# Editing an antibody Fv against nitroreductase

Target, nitroreductase from Actinomycetes: MKRIRRKGGGKLMGMNALVLTTTGRKSGEPRESPVGWFPGQDGSWIIVASAAGAAKNPAWYYNLSAHPDKAQVQIGSRKVDVVAEQLHGEERIGAWRQITTAAPRFAQYQVKTDRELPIIRLIPRSPD

Starting Fv, numbered sequentially along each chain: VH: QVQLQESGPGLVKPSQTLSLTCSFSGFSLNTIGMRVGWIRQPSGKGLEWLAYILFGDYKAYNPSLKSRLTISKDTSKNQVSLKITSVTAADTAVYFCARDYQRYIDYWGQGTLVTVSS VL: DIQMTQSTSSLSASVGDRVTITCRASQRISNYLAWYQQKPGKAVKLLIYYANRLQSGVPSRFSGSGSGTDYTLTISSLQQEDFATYFCQQSYSDAVTFGQGTKLEIK

Predicted structure:
């Protein structure tokens, strides 16, 4: 995680990476996870709940499910509050195509499990 | 198309357990920010939130009623159920199933009337 | 519990009027505030979310405003179909609460 927080950001397994901070679904405590990301629309980030093809979703997915608006990303020194949205339908299909083109190993993760790997958009939150 | 349909007993005797089922379609609880729950409205009165349930194990209950409420789900059937124990006439109300997405209720069922009477 | 107060239980108005309905929270709720419309025989409808964002399919004559503890629903030019009961709701806490409702009636 230290390299991801460096000025300019960092990589995780050859991918652009961010530190995702979620709120524990039961505890309410912050939880940090290093996550690879892909560019989304309008300055958003796309992340995949792959857990390398494990049968269960990663813990941060369940934390986001309970508290989608209590999350933060950090890339280098930049910290941004975000709201999480899960992609479905045509939007998911398009995103999956782009992800597997840019990072073919995600197709292998999908083969390892019966669950459809969730694709999450992290949208920068503006205070109103 | 999102739909929610409440099913309930219509009439329940005092001291018994009220059981409600919501059958839904057009969406999945297995998505971030999605929860399904129950709201009630006694005749001529306001709305009272009862409970929500998410895909995981997380449940939330109205604190004033928590000891009498149990919410559960069957995701394979797209159903959410609520039990209210030890009912009295004060539990007579229209009961609504509700989809809450990202903290706001964007779809409501039509409601089902439950009357508690001897 | 966060209490939501709609001090006016009923309000009379005519078609074409500008109508304002108010809602007060017992503590600051950071704009986690929604407005709902209820008509007899119809499903309850979300109008406004996050204090001032218009839900899809809701006419632009509806608007929300306010911050902190004080919030307002405005109907800029009342239509016949707008006679209904309006509820505010906070979602700041996990224990969701509603205002008592304001019934909008024909004058």
């Amino acid at each position: 995680m230290k390299r991801i927080r460096r000025k300019g950001g960092g990589k995780l397994m050859g991918m652009n990476a961010l530190v995702l901070t979620t709120t524990g679904r039961k505890s309410g405590e912050p939880r940090e996870s290093p996550v690879g990301w892909f560019p989304g629309q309008d300055g958003s980030w796309i992340i995949v709940a792959s857990a390398a093809g494990a049968a269960k979703n990663p813990a941060w997915y369940y934390n986001l499910s309970a508290h989608p608006d209590k999350a933060q990303v950090q890339i280098g020194s930049r910290k941004v509050d975000v709201v999480a949205e899960q992609l479905h339908g045509e939007e998911r299909i398009g995103a999956w195509r782009q992800i597997t083109t840019a990072a073919p190993r995600f197709a292998q993760y999908q083969v390892k499990t019966d669950r459809e790997l969730p694709i999450i958009r992290l949208i920068p939150r503006s205070p109103d | 198309q999102v739909q929610l349909q409440e099913s309930g007993p219509g009439l329940v005797k005092p001291s018994q357990t009220l059981s409600l089922t919501c059958s839904f379609s057009g969406f999945s609880l297995n998505t971030i920010g999605m929860r399904v729950g129950w709201i009630r409205q006694p005749s001529g009165k306001g709305l009272e939130w009862l409970a929500y349930i998410l895909f995981g194990d997380y449940k939330a209950y109205n604190p004033s009623l928590k000891s009498r409420l149990t919410i559960s789900k069957d995701t394979s059937k797209n159903q959410v159920s609520l039990k209210i124990t030890s009912v009295t006439a004060a539990d007579t109300a229209v009961y609504f199933c509700a989809r809450d997405y990202q903290r706001y209720i964007d779809y409501w069922g039509q409601g089902t009337l439950v009357t508690v009477s001897s | 519990d966060i209490q939501m107060t709609q001090s006016t239980s009923s309000l009379s108005a005519s078609v074409g009027d500008r109508v304002t309905i108010t809602c007060r929270a017992s503590q600051r709720i950071s704009n986690y505030l929604a407005w709902y419309q209820q008509k007899p025989g119809k499903a309850v409808k979300l109008l406004i979310y996050y204090a001032n964002r218009l839900q899809s399919g809701v006419p632009s004559r509806f608007s929300g405003s306010g911050s902190g503890t004080d919030y307002t629903l405005t109907i800029s030019s009342l239509q016949q179909e707008d006679f209904a009961t309006y509820f505010c709701q906070q979602s700041y806490s996990d224990a969701v609460t509603f205002g008592q409702g304001t019934k909008l009636e024909i004058k």

The structures were computed rather than measured, so every effect on binding should be read as a prediction.

## Trial 1: light Y32D

Light Y32D gave a poorer predicted binder than the starting Fv, which remained the parent sequence. Light Tyr32 had hydrogen-bonded to target Asp69 and Arg125, whereas the variant could not be placed reliably. Aspartate was probably too short to reproduce those bonds, and its charge may have repelled target Asp69.

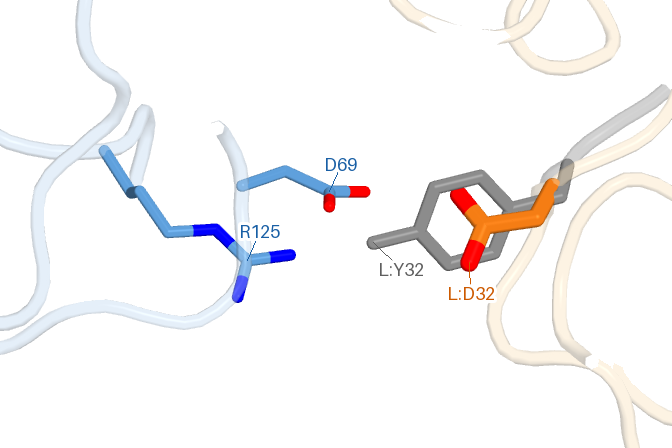
Light Y32D, with the old side chain in gray, the new one in orange, and target Asp69 and Arg125 in blue. Only one of the repeated predictions is pictured each time, with dashes for its possible hydrogen bonds; the text goes by what most predictions agree on, which may be fewer bonds.

## Trial 2: heavy Y58F

Heavy Y58F was expected to help, and it entered the parent sequence. In CDR-H2, tyrosine had rested against target Arg25; phenylalanine kept that contact and also reached target Lys26 and Ala66. The two side chains differ only by a hydroxyl, whose removal may have let the ring settle closer to the nonpolar parts of these residues.

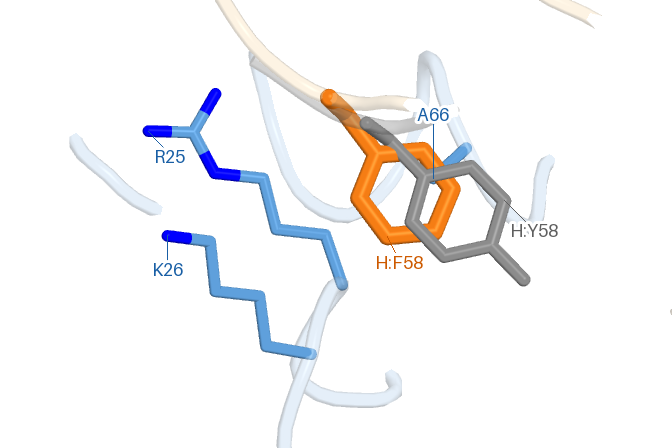
Heavy Y58F beside target Arg25, Lys26 and Ala66.

## Trial 3: heavy F58D

With heavy F58D, the Fv became a far poorer predicted binder, and the edit was dropped. The ring had lain against target Arg25, Lys26 and Ala66, but aspartate yielded no dependable model. Although basic neighbors might seem to invite an acid, this patch apparently rewarded broad nonpolar contact more than opposite charge.

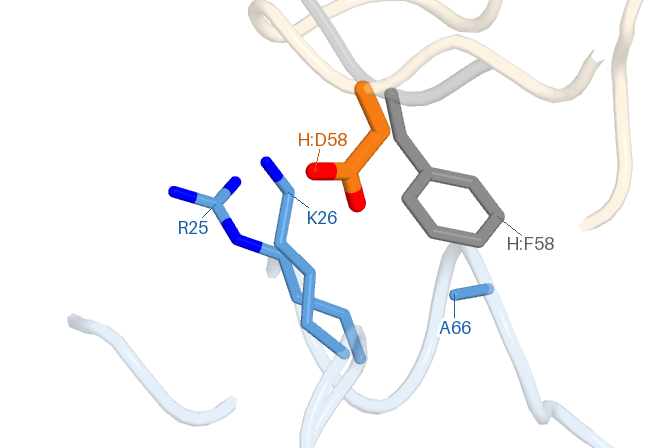
Heavy F58D with target Arg25, Lys26 and Ala66.

## Trial 4: heavy I32L

Heavy I32L was expected to hurt badly, so the parent sequence kept isoleucine. This CDR-H1 residue had nestled among target Tyr61, Leu64, Ser65, Ala84 and Ile120, while its backbone hydrogen-bonded to target Gln86. With leucine, the binding geometry was uncertain. Leucine matches isoleucine in size but branches one carbon farther out, which suggested that this largely hydrophobic pocket selected for shape.

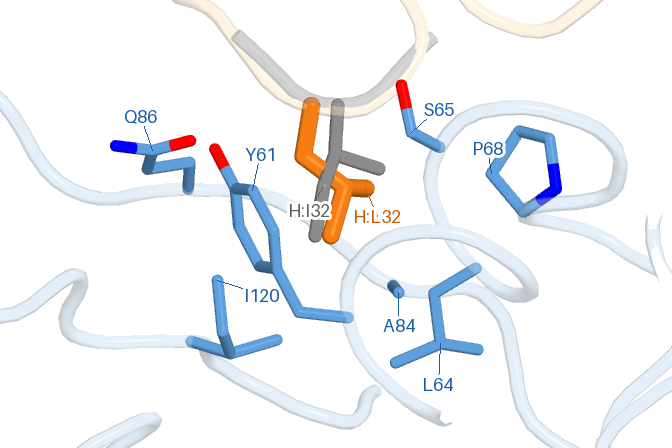
Heavy I32L among target Tyr61, Leu64, Ser65, Ala84, Gln86 and Ile120.

## Trial 5: heavy F55L and Q102E

Together, heavy F55L and Q102E produced a much poorer predicted binder, and the pair was set aside. Heavy Phe55 had leaned on target Tyr61 and Tyr62. Heavy Gln102, in CDR-H3, had touched target Pro68 and hydrogen-bonded to the backbone of target Ala84. No trustworthy arrangement emerged for the variant. Leucine gives up an aromatic ring and glutamate gives up a hydrogen-bond donor, but this trial could not separate their effects.

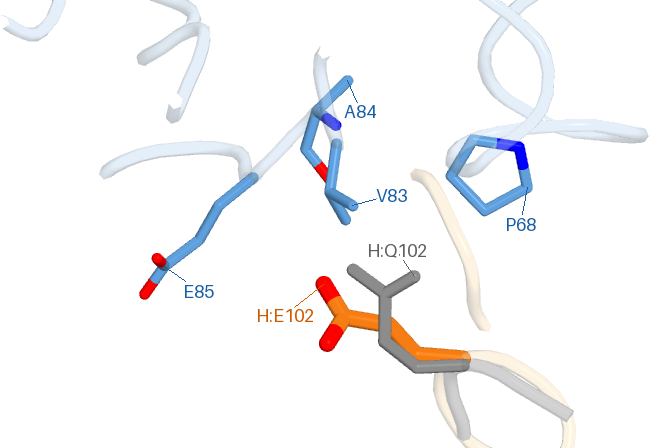
Heavy Q102E, laid onto the pose of the parent sequence, near target Pro68, Val83, Ala84 and Glu85.

## Trial 6: heavy I32H

A far poorer predicted binder resulted from heavy I32H, which was not kept. Isoleucine had occupied the pocket around target Leu64, Ala84 and Ile120; histidine's contacts could not be established. Its flat, polar ring was plausibly a mismatch in both shape and chemistry.

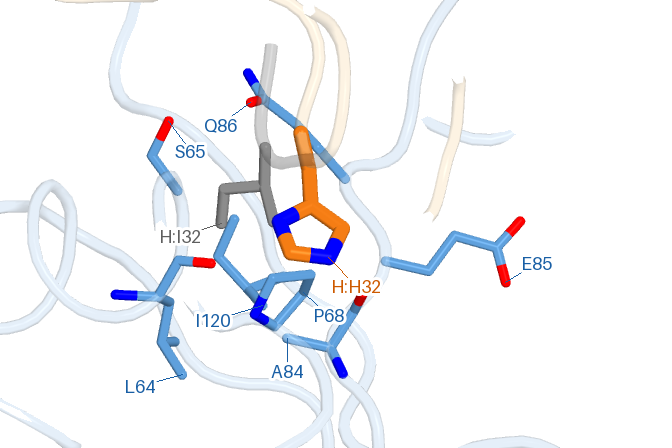
Heavy I32H, overlaid on the pose of the parent sequence, with target Leu64, Ser65, Ala84, Gln86 and Ile120.

## Trial 7: heavy I32V and light Y92F

Combining heavy I32V with light Y92F was expected to hurt severely, and neither edit was retained. Heavy Ile32 had been well seated in its pocket, while light Tyr92, in CDR-L3, had only grazed target Lys70. The variant's placement was unreliable. Valine keeps isoleucine's branching but is one carbon smaller, so an underfilled pocket was a reasonable explanation, although the light-chain edit could also have contributed.

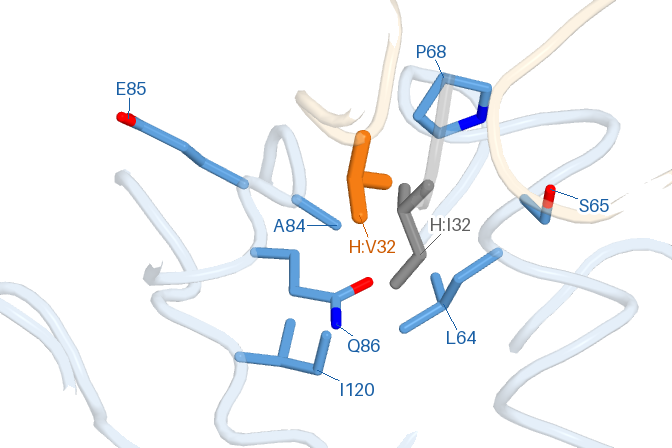
Heavy I32V near target Leu64, Ser65, Ala84, Gln86 and Ile120.

## Trial 8: heavy N30H and F55L

Heavy N30H with F55L made a better predicted binder, and both edits joined the parent sequence. Heavy Leu55 preserved phenylalanine's contacts with target Tyr61 and Tyr62 and added target Ser65. Heavy His30 stayed peripheral, brushing target Gln86 and His88 as asparagine had, and now Tyr61 too. Nearby, heavy Leu54 gained contact with target Ser65, while heavy Phe58 lost target Lys26.

CDR-H2 may have fitted the target helix more closely, but neither edit was tested alone. Because leucine was acceptable here, Q102E became the likelier cause of the result in trial 5.

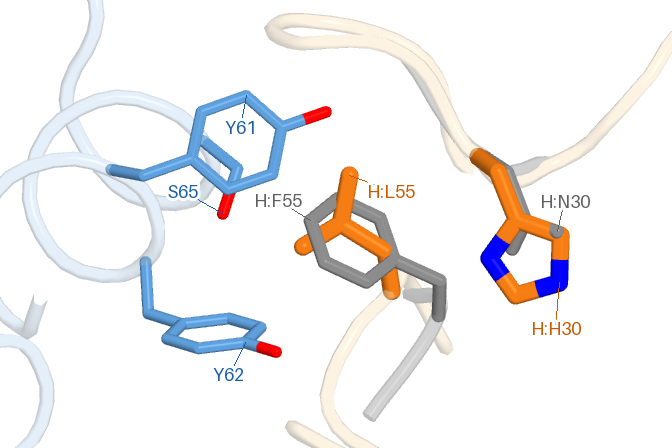
Heavy F55L and N30H, shown with target Tyr61, Tyr62 and Ser65.

## Trial 9: heavy F58K

Heavy F58K was expected to hurt, leaving the parent sequence unchanged. Phenylalanine had sat against target Ala66, whereas lysine formed a salt bridge with target Glu85 in a different binding orientation. The new charge pair apparently did not make up for abandoning the earlier fit.

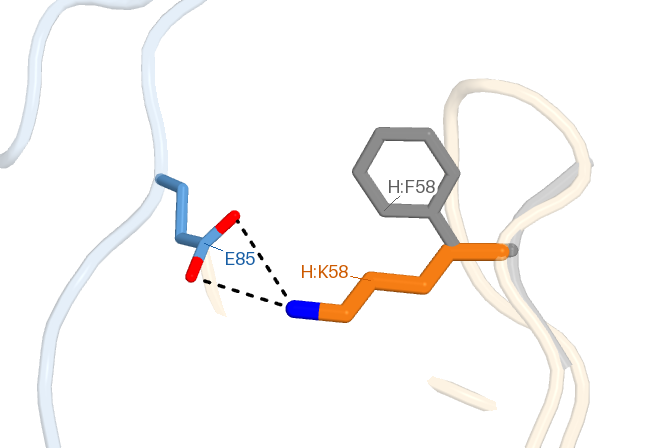
Heavy F58K with target Glu85, the earlier Fv laid onto the variant's pose.

## Trial 10: heavy F58D

Tried on the updated parent sequence, heavy F58D again gave a far poorer predicted binder and was discarded. The ring's contact with target Ala66 gave way to an ill-defined complex. The edits at heavy positions 30 and 55 seemed to have made this site no more hospitable to a small, charged side chain.

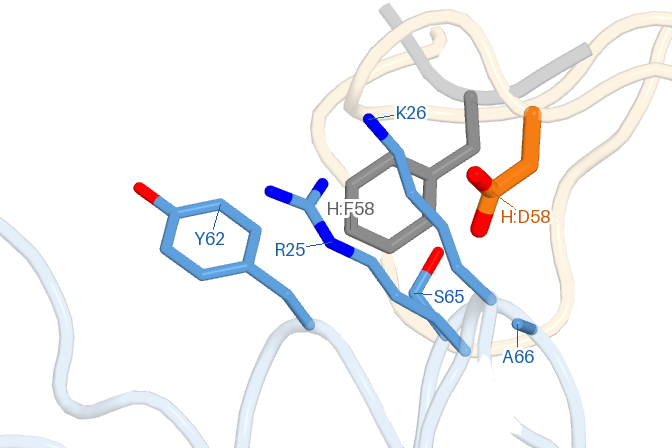
Heavy F58D alongside target Arg25, Lys26, Tyr62, Ser65 and Ala66.

## Trial 11: heavy F58Y

Restoring the starting residue through heavy F58Y was expected to hurt greatly, so phenylalanine stayed. It had contacted target Ala66, while the tyrosine variant could not be positioned with confidence. As in trial 2, the hydroxyl may have been costly to accommodate. The gap was larger this time, for reasons the contacts did not reveal.

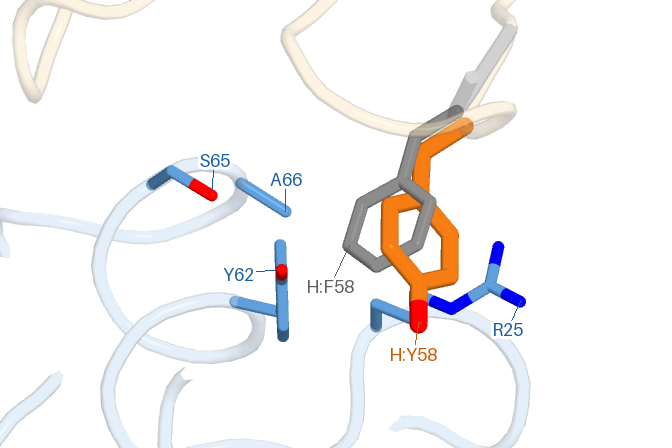
Heavy F58Y, superimposed on the pose of the parent sequence, with target Arg25, Tyr62, Ser65 and Ala66.

## Trial 12: heavy R103K

Heavy R103K yielded a far better predicted binder, which became the parent sequence. In CDR-H3, arginine had pressed against target Asp69 and formed a salt bridge with it. Lysine did the same and added a hydrogen bond to target His67. Its compact amino group may have suited this loop better than arginine's broad guanidinium. Both residues lay near the like charge of target Lys70, so the contacts gave no sign that repulsion had been relieved.

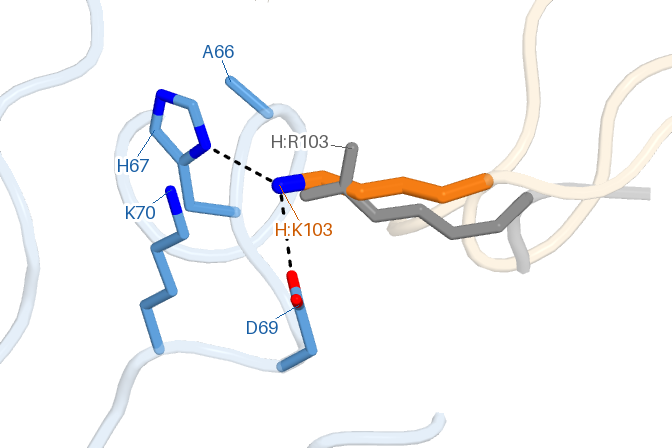
Heavy R103K beside target Ala66, His67, Asp69 and Lys70.

## Trial 13: heavy G33E

Heavy G33E was expected to hurt substantially and was not carried forward. The glycine, in CDR-H1, had shared a backbone-to-backbone hydrogen bond with target Ser65; glutamate left the complex unresolved. Having no side chain lets glycine approach another backbone closely, and a bulky, charged replacement probably obstructed that approach.

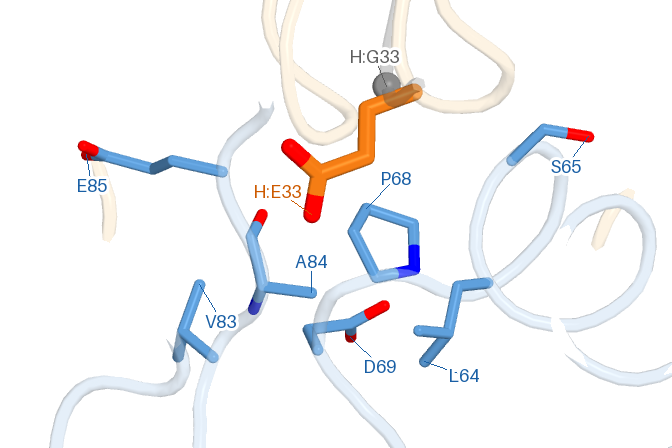
Heavy G33E, laid onto the pose of the parent sequence, near target Leu64, Ser65, Pro68, Asp69 and Ala84.

## Trial 14: heavy K103L

The Fv carrying heavy K103L was a much poorer predicted binder, so lysine was retained. It had engaged target Asp69 through a salt bridge and target His67 through a hydrogen bond. The leucine variant had no convincing placement, and its side chain could supply neither interaction. Removing the like charge near target Lys70 was apparently too little compensation.

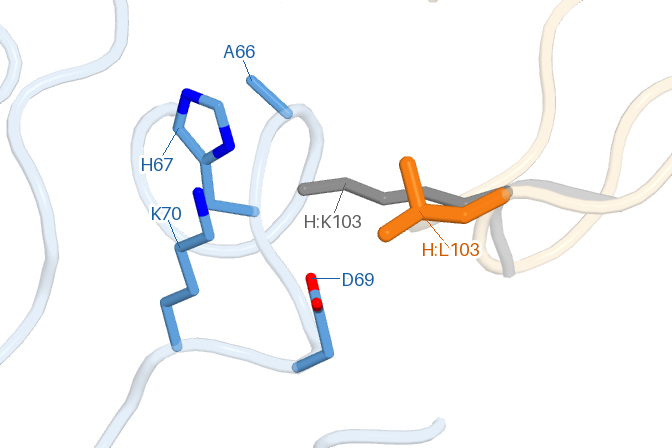
Heavy K103L, overlaid on the pose of the parent sequence, with target Ala66, His67, Asp69 and Lys70.

## The design with heavy N30H, F55L, Y58F and R103K

The best design overall carried these four edits: VH: QVQLQESGPGLVKPSQTLSLTCSFSGFSLHTIGMRVGWIRQPSGKGLEWLAYILLGDFKAYNPSLKSRLTISKDTSKNQVSLKITSVTAADTAVYFCARDYQKYIDYWGQGTLVTVSS VL: DIQMTQSTSSLSASVGDRVTITCRASQRISNYLAWYQQKPGKAVKLLIYYANRLQSGVPSRFSGSGSGTDYTLTISSLQQEDFATYFCQQSYSDAVTFGQGTKLEIK

It was a far better predicted binder than the starting Fv, and its interface was modeled with confidence.

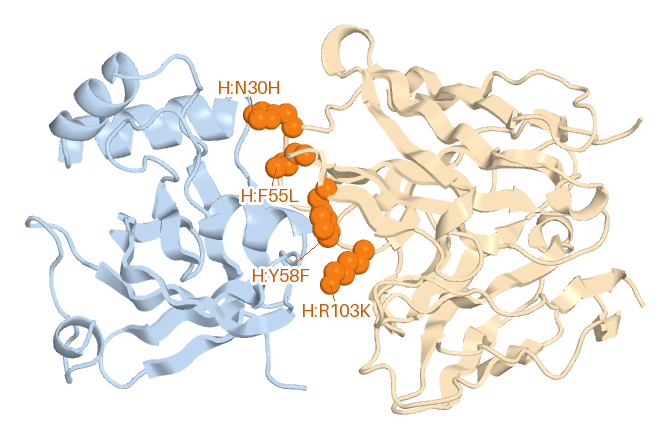
The whole final complex, with the target in pale blue, the Fv in pale orange, and side chains that differ from the start as orange spheres.

## What this target wanted from a binder

In CDR-H1, the predictions favored isoleucine at heavy 32, filling the pocket around target Leu64, Ala84 and Ile120, and glycine at heavy 33, bonded to the backbone of target Ser65. In CDR-H2, they favored a nonpolar ring at heavy 58, where phenylalanine met target Arg25 in the final model. Leucine at heavy 55, against target Tyr61, Tyr62 and Ser65, was favored in combination with heavy His30.

CDR-H3 called for polar chemistry: lysine at heavy 103 for target His67 and Asp69, and probably glutamine at heavy 102 for the backbone of target Ala84. Light Tyr32 also hydrogen-bonded to target Asp69. Heavy Thr31 bonded to target His88, and light Tyr50 to target Arg125 and Asp128, although neither position was varied.

The predictions argued against reshaping heavy Ile32, placing an acid at heavy 33 or light 32, adding a charge or hydroxyl at heavy 58, and making heavy 103 hydrophobic. Even exchanges between similar residues produced large predicted effects, so exact side-chain shape appeared to matter alongside chemical class.